Side-chain swaps in an antibody Fv against spore protein SP21

The site on the bacterial spore protein SP21 posed a problem of mixed chemistry. Acidic side chains lay close to arginines, among prolines, glycines and exposed backbone, so a binder had to accommodate both charges while covering the uncharged surface nearby. All structures and binding effects described here were computed, and none was measured.

Target sequence: MRYRRLTYTYTVTTSLPPWETFARPSVPPTHAWRPDADVFETREAYTVIVDLAGVTEDEVELLLYPNALVVQGARRPPRQEADGVYHVAGIRYGPFRLEVGFASAVVAERVTAHLERGMLRIELPKVGGAR

Starting Fv: VH: EVKLHQSGAELVNPGASVKISCKAPGYSFKKSRIEWVKQRPGHGLEWIGEINLKNGKTNYNEKFKDKATFTADTSSNTAYMQLSSLTSDDSAVYYCAKLPIRYWGQGTTVTVSS VL: DIELTQSPSSMYASLGERVTITCKASQDIIEFINWFQQKPGKSPKTLIYHASRLADGVPSRFSGSGSGQDYSLIISSLEFEDMGIYYCLQNAHPPWTFGGGTKLELK

A model of the two together, with the target as the first chain:
């Protein structure tokens, strides 16, 4: 058996209206920042790529809904000297959340994720997409 | 459901050492950090430090760096904390946990005889 | 080290009452705060992590809020099983530090 286990949670729920929730501009939680991401689609699968520079695997959660994916976690700031001062503080730290909706249902059991060099790559096979 | 299983209670003499184990059955141990926490009545909870099981890297609270030593055995999915030169101040319940603290061990009571 | 001032240190509350426990950090911890419940003779149980995220299996009457230095744990309608001691923990800056605890007793 050849799989990597990430520290993440899969949750299946029917409580989200996924297309309308994710297709409209949604208001993220007030205190969570939104990572940049790409969503790529083929006939067989979705690929989601999330820019999570500075985040480790054990700091990321994946929540999978019938037709949506939530990527959430937190990015910890670097250690700083107590007597230092920032001249520029543009990097977002603390809790983050990204919500991605899909038109096609995905096979939760076959979802894989890999975090390398700050980029989280998630593969989500579609129901009925593979032979 | 047992997520982290710790070794049993210890009654030890002053000046001795004790080694507490924390086993993480049923999932990948190598990608986790294990935190160690001390609890005494009247002193609340204190973070002792952590060990990263992927690379063996440790991070100690300065208060405990001369008291505690962390090791791990990835083949058995077990983390260890050794407490040395025990005194009555070391009598406590010791926990292992996974942060962001989702799973706590059941605790290991260490009693240092007077 | 970051000091967490947890208030109150103890309280009595009635079933169905809304309970608020606060945790004030000595500096900005960027929502790296976690809440635990501990019952006598038991290990702590995680309720809330990253300030507002509910841990799996925790009843929805528990919620967390706050930002910067000021954080709260809220129980919307107290139940008998909610008796125990509650702790906050910051894990923004090592060493990780705990609040002093809040003992919650039913009236």
């Amino acid at each position: 058996m050849r799989y990597r286990r990430l520290t993440y949670t899969y949750t299946v729920t029917t409580s989200l209206p996924p297309w309308e929730t994710f297709a409209r501009p949604s208001v993220p939680p007030t205190h969570a920042w939104r990572p940049d991401a790409d969503v790529f689609e083929t006939r067989e699968a979705y690929t989601v790529i999330v820019d999570l520079a500075g985040v480790t695997e054990d700091e990321v959660e994946l929540l999978l809904y019938p037709n949506a994916l939530v990527v959430q976690g937190a990015r910890r700031p670097p250690r700083q000297e107590a007597d230092g001062v920032y001249h520029v503080a543009g990097i977002r730290y603390g809790p983050f959340r990204l919500e991605v909706g899909f038109a096609s249902a995905v096979v939760a059991e076959r979802v894989t994720a890999h975090l390398e060099r700050g980029m989280l790559r998630i593969e989500l096979p579609k129901v009925g997409g593979a032979r | 459901e047992v997520k982290l299983h710790q070794s049993g209670a210890e009654l030890v003499n002053p000046g001795a050492s004790v080694k507490i184990s924390c086993k993480a059955p049923g999932y990948s141990f190598k990608k986790s950090r294990i935190e160690w926490v001390k609890q005494r009545p009247g002193h609340g909870l204190e973070w002792i430090g952590e060990i990263n099981l992927k690379n063996g890297k440790t991070n100690y609270n300065e208060k405990f760096k001369d008291k505690a030593t962390f090791t791990a055995d990835t083949s058995s999915n077990t983390a260890y904390m050794q407490l040395s030169s025990l005194t009555s101040d070391d009598s406590a319940v010791y926990y292992c946990a996974k942060l962001p603290i989702r799973y706590w061990g059941q605790g290991t009571t260490v009693t240092v005889s007077s | 080290d970051i000091e967490l001032t947890q208030s109150p240190s103890s309280m009595y509350a009635s079933l169905g009452e809304r309970v608020t426990i606060t945790c004030k950090a000595s500096q900005d911890i960027i929502e790296f705060i976690n809440w635990f419940q501990q019952k006598p003779g038991k290990s702590p149980k995680t309720l809330i992590y990253h300030a507002s995220r509910l841990a799996d299996g925790v009843p929805s009457r528990f919620s967390g809020s706050g930002s910067g230095q000021d954080y709260s744990l809220i129980i919307s309608s107290l139940e008998f099983e909610d008796m125990g001691i509650y702790y906050c923990l910051q894990n923004a800056h090592p060493p990780w530090t705990f609040g002093g605890g809040t003992k919650l007793e039913l009236k």

Numbering is sequential along each chain. Binder residues carry the label VH or VL, and unlabelled contact partners belong to the target.

In the starting model, VH Arg33 formed a salt bridge with Asp58 but lay near the like-charged Arg76, and VH Arg102 paired with Glu61. VL Phe32 rested against the stretch from Ala74 to Arg76, while VL Arg53 hydrogen-bonded to the backbone of Gly73 and Phe96. This design served as the current lead until a candidate surpassed it.

1. Predicted binding strength for VL Asn91→Trp was far lower than for the current lead. The asparagine, in CDR-L3, had hydrogen-bonded through its backbone to Arg76. With tryptophan there, no reliable pose emerged. The large indole may not have fitted, although no contacts were available to confirm this. The swap was dropped.

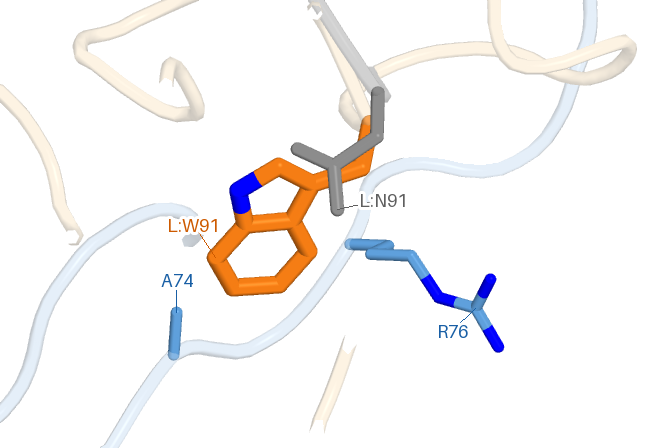
VL Asn91→Trp is shown near Ala74 and Arg76, with the old side chain gray, the new one orange and target residues blue. These views use one predicted model apiece and draw its polar contacts as dashes; the description keeps to bonds found in a majority of the models.

2. With VH Arg33→Leu, affinity was expected to stay about where it was. This CDR-H1 position lost its salt bridge to Asp58, but also its proximity to the positive Arg76. Leucine lay against Asp58 instead, and in a shifted pose VH Lys31 hydrogen-bonded to the backbone of Asp58 and Val60. Gains and losses plausibly cancelled, and arginine was retained.

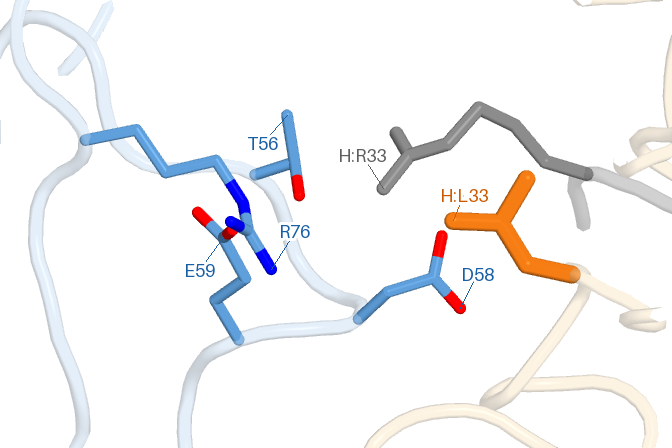
VH Arg33→Leu is shown with target Thr56, Asp58, Glu59 and Arg76.

3. The VL His93→Tyr variant was predicted to bind more tightly than the current lead. Histidine in CDR-L3 had only grazed Pro77, whereas tyrosine packed against it, as aromatic rings often do with proline. The pose moved, bringing VL Phe32 onto Pro77 and VH Lys31 onto Glu57, and separating VH Arg33 from Arg76. Better packing and reduced repulsion may both have contributed. This candidate became the current lead.

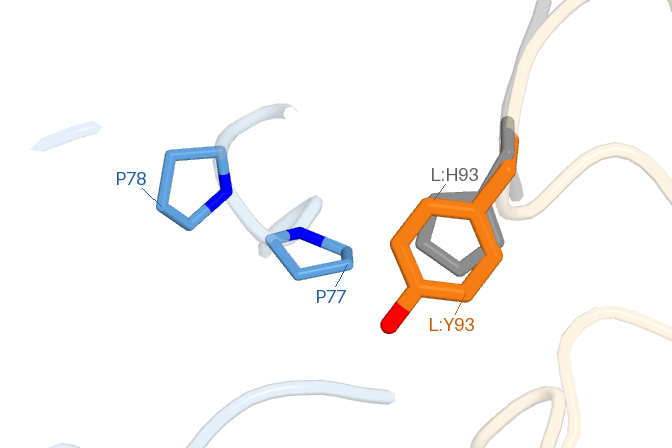
VL His93→Tyr is shown with target Pro77 and Pro78.

4. For VH Arg102→Ala, modelled binding held steady. In the current lead, this CDR-H3 arginine sat near the like-charged Arg4 rather than pairing with Glu61. Alanine made no lasting contact, and the pose shifted. The arginine apparently offered little net benefit in this setting, but removing it brought no gain, so it stayed.

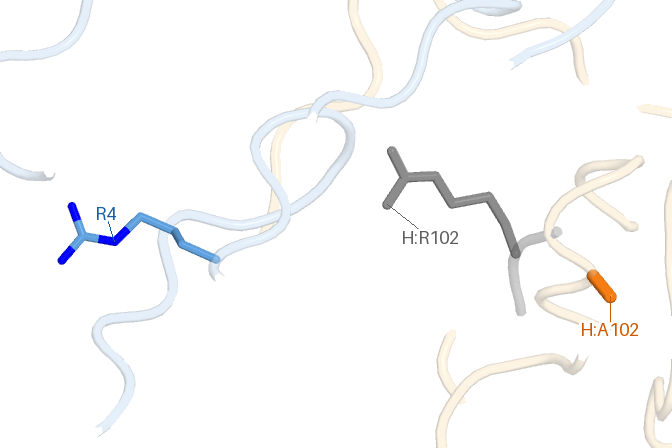
VH Arg102→Ala is shown with target Arg4.

5. Owing to VH Arg102→Gly + VL Arg53→Tyr, the modelled complex weakened sharply. No dependable pose was found. VL Arg53, in CDR-L2, had lain against Gln72 and bonded to the backbone of Gly73 and Phe96. Since alanine had been tolerated at VH 102, the VL swap was a reasonable suspect, but glycine could also have loosened CDR-H3. Neither was tested alone, and both were discarded.

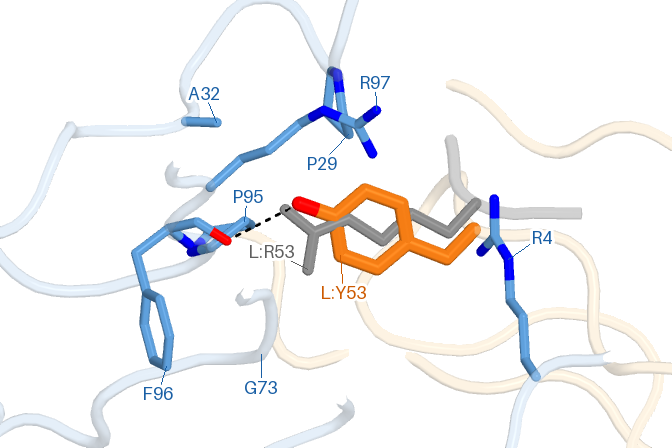
VL Arg53→Tyr is shown amid target residues including Gly73, Pro95, Phe96 and Arg97.

6. The VL Pro94→Glu variant seemed, by prediction, to bind about as strongly as the current lead. The CDR-L3 proline had made no stable contact, and glutamate merely brushed Arg79 without forming a salt bridge. As the pose shifted, VH Lys31 left Glu57 and VL Ser67 left target His31. Bringing an opposite charge nearby was evidently not enough, and proline was kept.

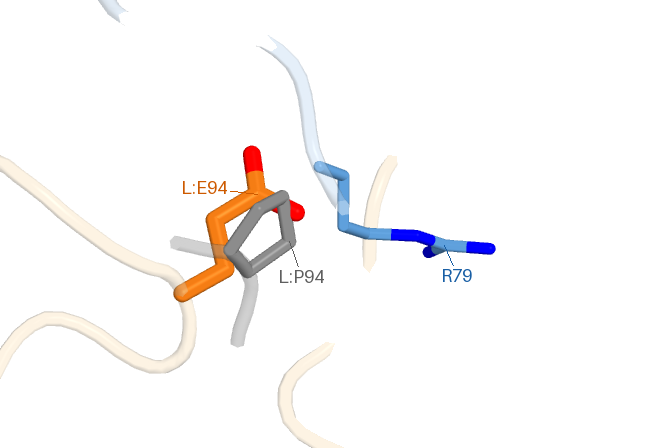
VL Pro94→Glu is shown with target Arg79.

7. Computed binding strength for VL Asp56→Tyr was roughly level with the current lead. Neither side chain at this CDR-L2 position engaged the target consistently, so the ring probably had nothing to pack against. The contact between VH Lys31 and Glu57 lapsed without apparent cost. The swap was not adopted.

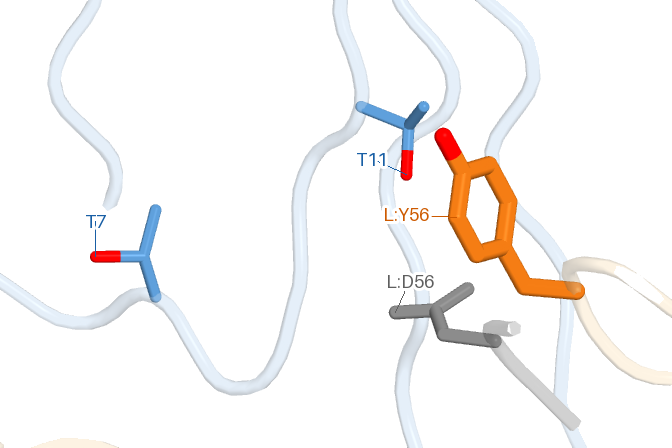
VL Asp56→Tyr is shown with target Thr7 and Thr11.

8. With VL Arg53→Trp + VL Asn91→His, little change in affinity was expected. Tryptophan gave up arginine's backbone hydrogen bonds but spread across Gln72, Gly73, Pro95 and Phe96. Histidine preserved the backbone bond to Arg76 and added a further hydrogen bond to it. VH Arg33 gained a salt bridge with Glu59 but again approached Arg76, while VH Lys31 lost Glu57 and VL His50 lost Gly73. Broad packing may have substituted for hydrogen bonding at VL 53, though the two effects could not be separated. The current lead stood.

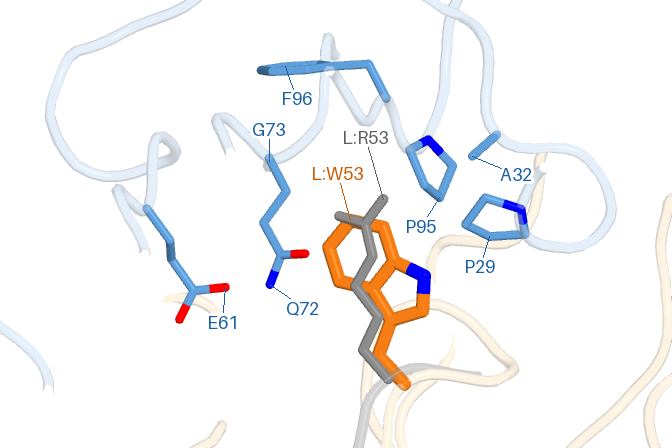
VL Arg53→Trp is shown amid target residues including Gln72, Gly73, Pro95 and Phe96.

9. The VH Pro100→Phe + VL Ala92→Leu variant was computed to bind more tightly than the current lead. Proline in CDR-H3 had made no steady contact, but phenylalanine reached Asp58, Glu59 and Arg76. In CDR-L3, alanine had only skimmed Arg76 and Pro77, whereas leucine packed against Pro77 and bonded through its backbone to Arg76. VL Tyr93 and VL Pro94 also engaged Arg79, although VL Phe32 lost Pro77 and VL Ser67 lost target His31. The larger nonpolar side chains probably filled unused space, but neither could be credited individually. Both were carried forward.

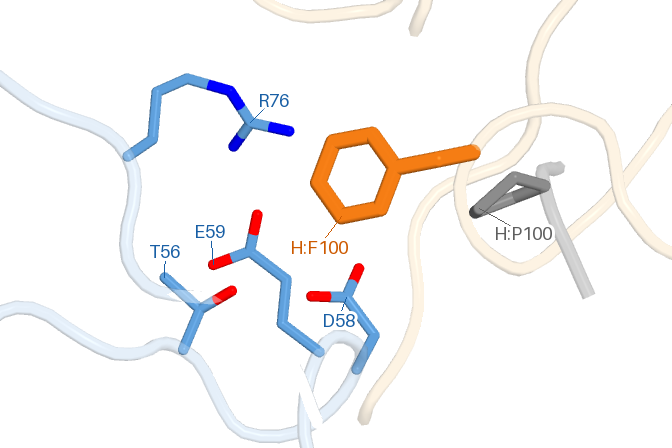
VH Pro100→Phe is shown with target Thr56, Asp58, Glu59 and Arg76, the old binder overlaid on the new pose.

10. For VL Arg53→Gln + VL Tyr93→Asn, predicted binding deteriorated greatly. Glutamine lost the backbone bonds to Gly73 and Phe96 and only grazed Gln72 and Arg97. Tyrosine had covered Pro77, Pro78 and Arg79 and hydrogen-bonded to the Pro78 backbone; asparagine kept only Arg79, and the pose shifted. Both smaller amides seemed to surrender contact without replacing it, though their shares of the loss were unknown. Neither was kept.

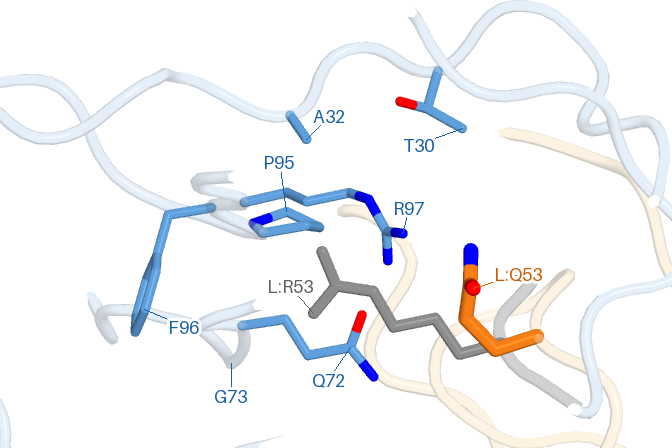
VL Arg53→Gln is shown amid target residues including Gln72, Gly73, Phe96 and Arg97.

11. Owing to VL Glu31→Gln, the modelled complex strengthened. In the current lead, this CDR-L1 glutamate touched only Pro95, while glutamine lay against both Pro95 and target His31. The two side chains are nearly the same size, so the gain may have come from removing a charge that had no salt-bridge partner beside a nonpolar ring. This candidate became the current lead.

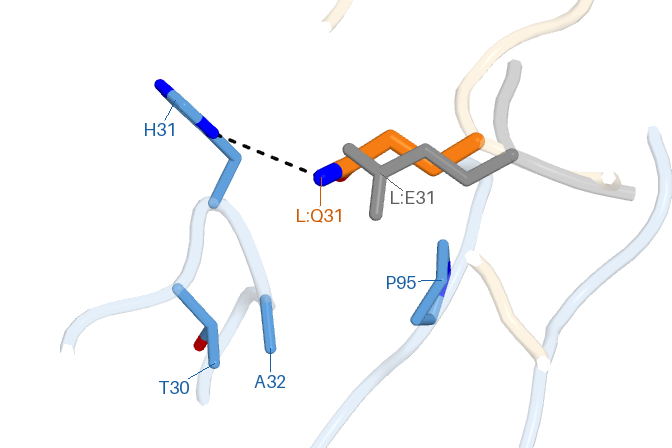
VL Glu31→Gln is shown with target Thr30, His31, Ala32 and Pro95.

12. The VH Leu99→Tyr variant appeared in the model to bind about as strongly as the current lead. Both side chains rested against Asp58 from CDR-H3, and the hydroxyl found no hydrogen-bond partner on the target. VH Ser32 and VH Phe100 picked up contact with Asp58, and VH Tyr27 with Leu6; why these additions did not help was unclear. Leucine remained.

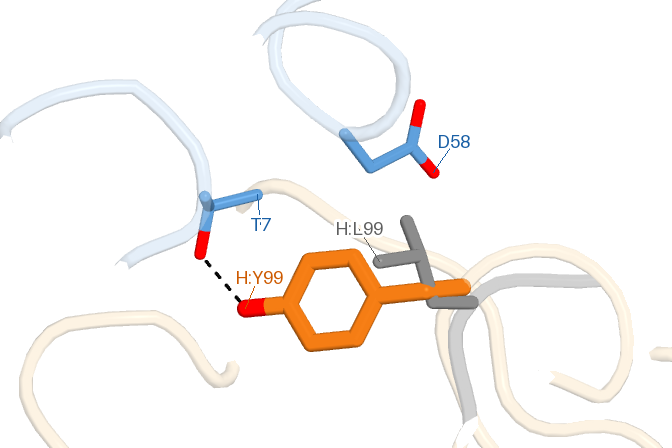
VH Leu99→Tyr is shown with target Thr7 and Asp58.

13. Predicted binding strength for VL Gln31→Gly was about equal to that of the current lead. Glycine lost target His31 and scarcely reached Pro95. VL Ile30 gained contact with target Tyr93, while VL Tyr49 lost its hydrogen bond to Gln72. This tolerance suggested that the absence of glutamate's charge mattered more than glutamine's packing. Glutamine was retained.

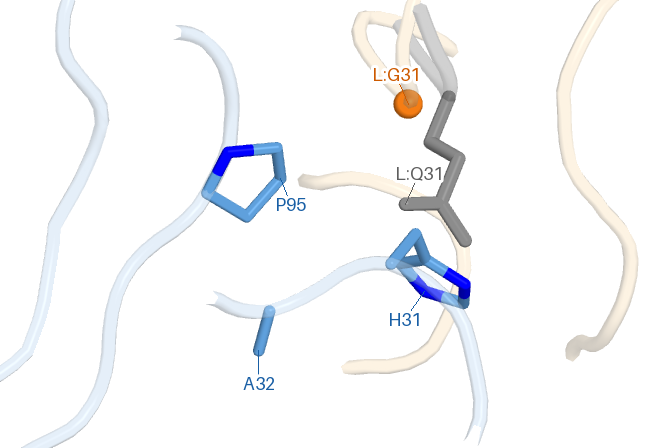
VL Gln31→Gly is shown with target His31, Ala32 and Pro95.

14. With VH Tyr27→Asn, affinity was expected to remain much the same. The CDR-H1 tyrosine had leaned on Thr9, whereas asparagine made no persistent contact, and the salt bridge between VH Arg33 and Asp58 also disappeared. Both interactions appeared dispensable here. The swap was not taken up.

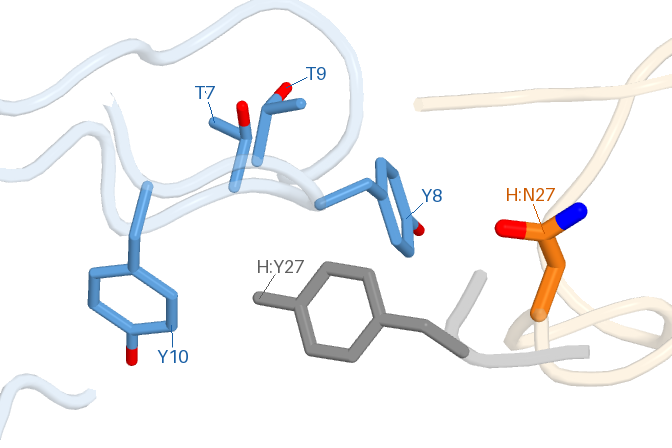
VH Tyr27→Asn is shown with target Thr7, Tyr8, Thr9 and Tyr10.

The best design overall was candidate 11, which combined VH Pro100→Phe + VL Glu31→Gln + VL Ala92→Leu + VL His93→Tyr. It was predicted to bind far better than the starting Fv, with a confidently modelled interface.

Final Fv: VH: EVKLHQSGAELVNPGASVKISCKAPGYSFKKSRIEWVKQRPGHGLEWIGEINLKNGKTNYNEKFKDKATFTADTSSNTAYMQLSSLTSDDSAVYYCAKLFIRYWGQGTTVTVSS VL: DIELTQSPSSMYASLGERVTITCKASQDIIQFINWFQQKPGKSPKTLIYHASRLADGVPSRFSGSGSGQDYSLIISSLEFEDMGIYYCLQNLYPPWTFGGGTKLELK

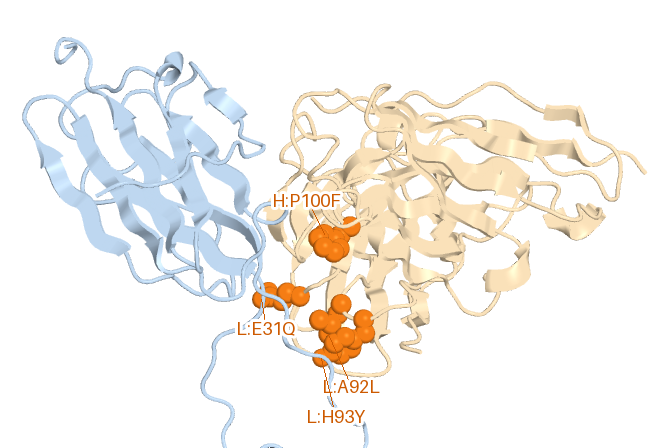
The whole final complex is shown with the target pale blue, the binder pale orange and the side chains that differ from the start as orange spheres.

Taken together, the predictions favored nonpolar and aromatic coverage of the target's loop from Arg76 to Arg79. Tyrosine suited VL 93, and leucine at VL 92, on Pro77, was favored jointly with phenylalanine at VH 100, on Glu59 and Arg76. Near Pro95, they preferred an uncharged residue at VL 31. Along Gln72, Gly73 and Phe96, VL 53 appeared to need either arginine's backbone bonds or tryptophan's broad face, although it was only varied in pairs. VL 91 kept its backbone bond to Arg76 as asparagine or histidine.

In the final model, VH Lys31 and VH Lys54 paired with Glu57, VH Arg33 with Asp58, and VH Arg102 with Glu61, yet either arginine had been replaceable at little predicted cost. The changes to avoid, by these predictions, were tryptophan at VL 91, a return to glutamate at VL 31, tyrosine at VL 53 together with glycine at VH 102, and smaller amides at VL 53 and VL 93 together.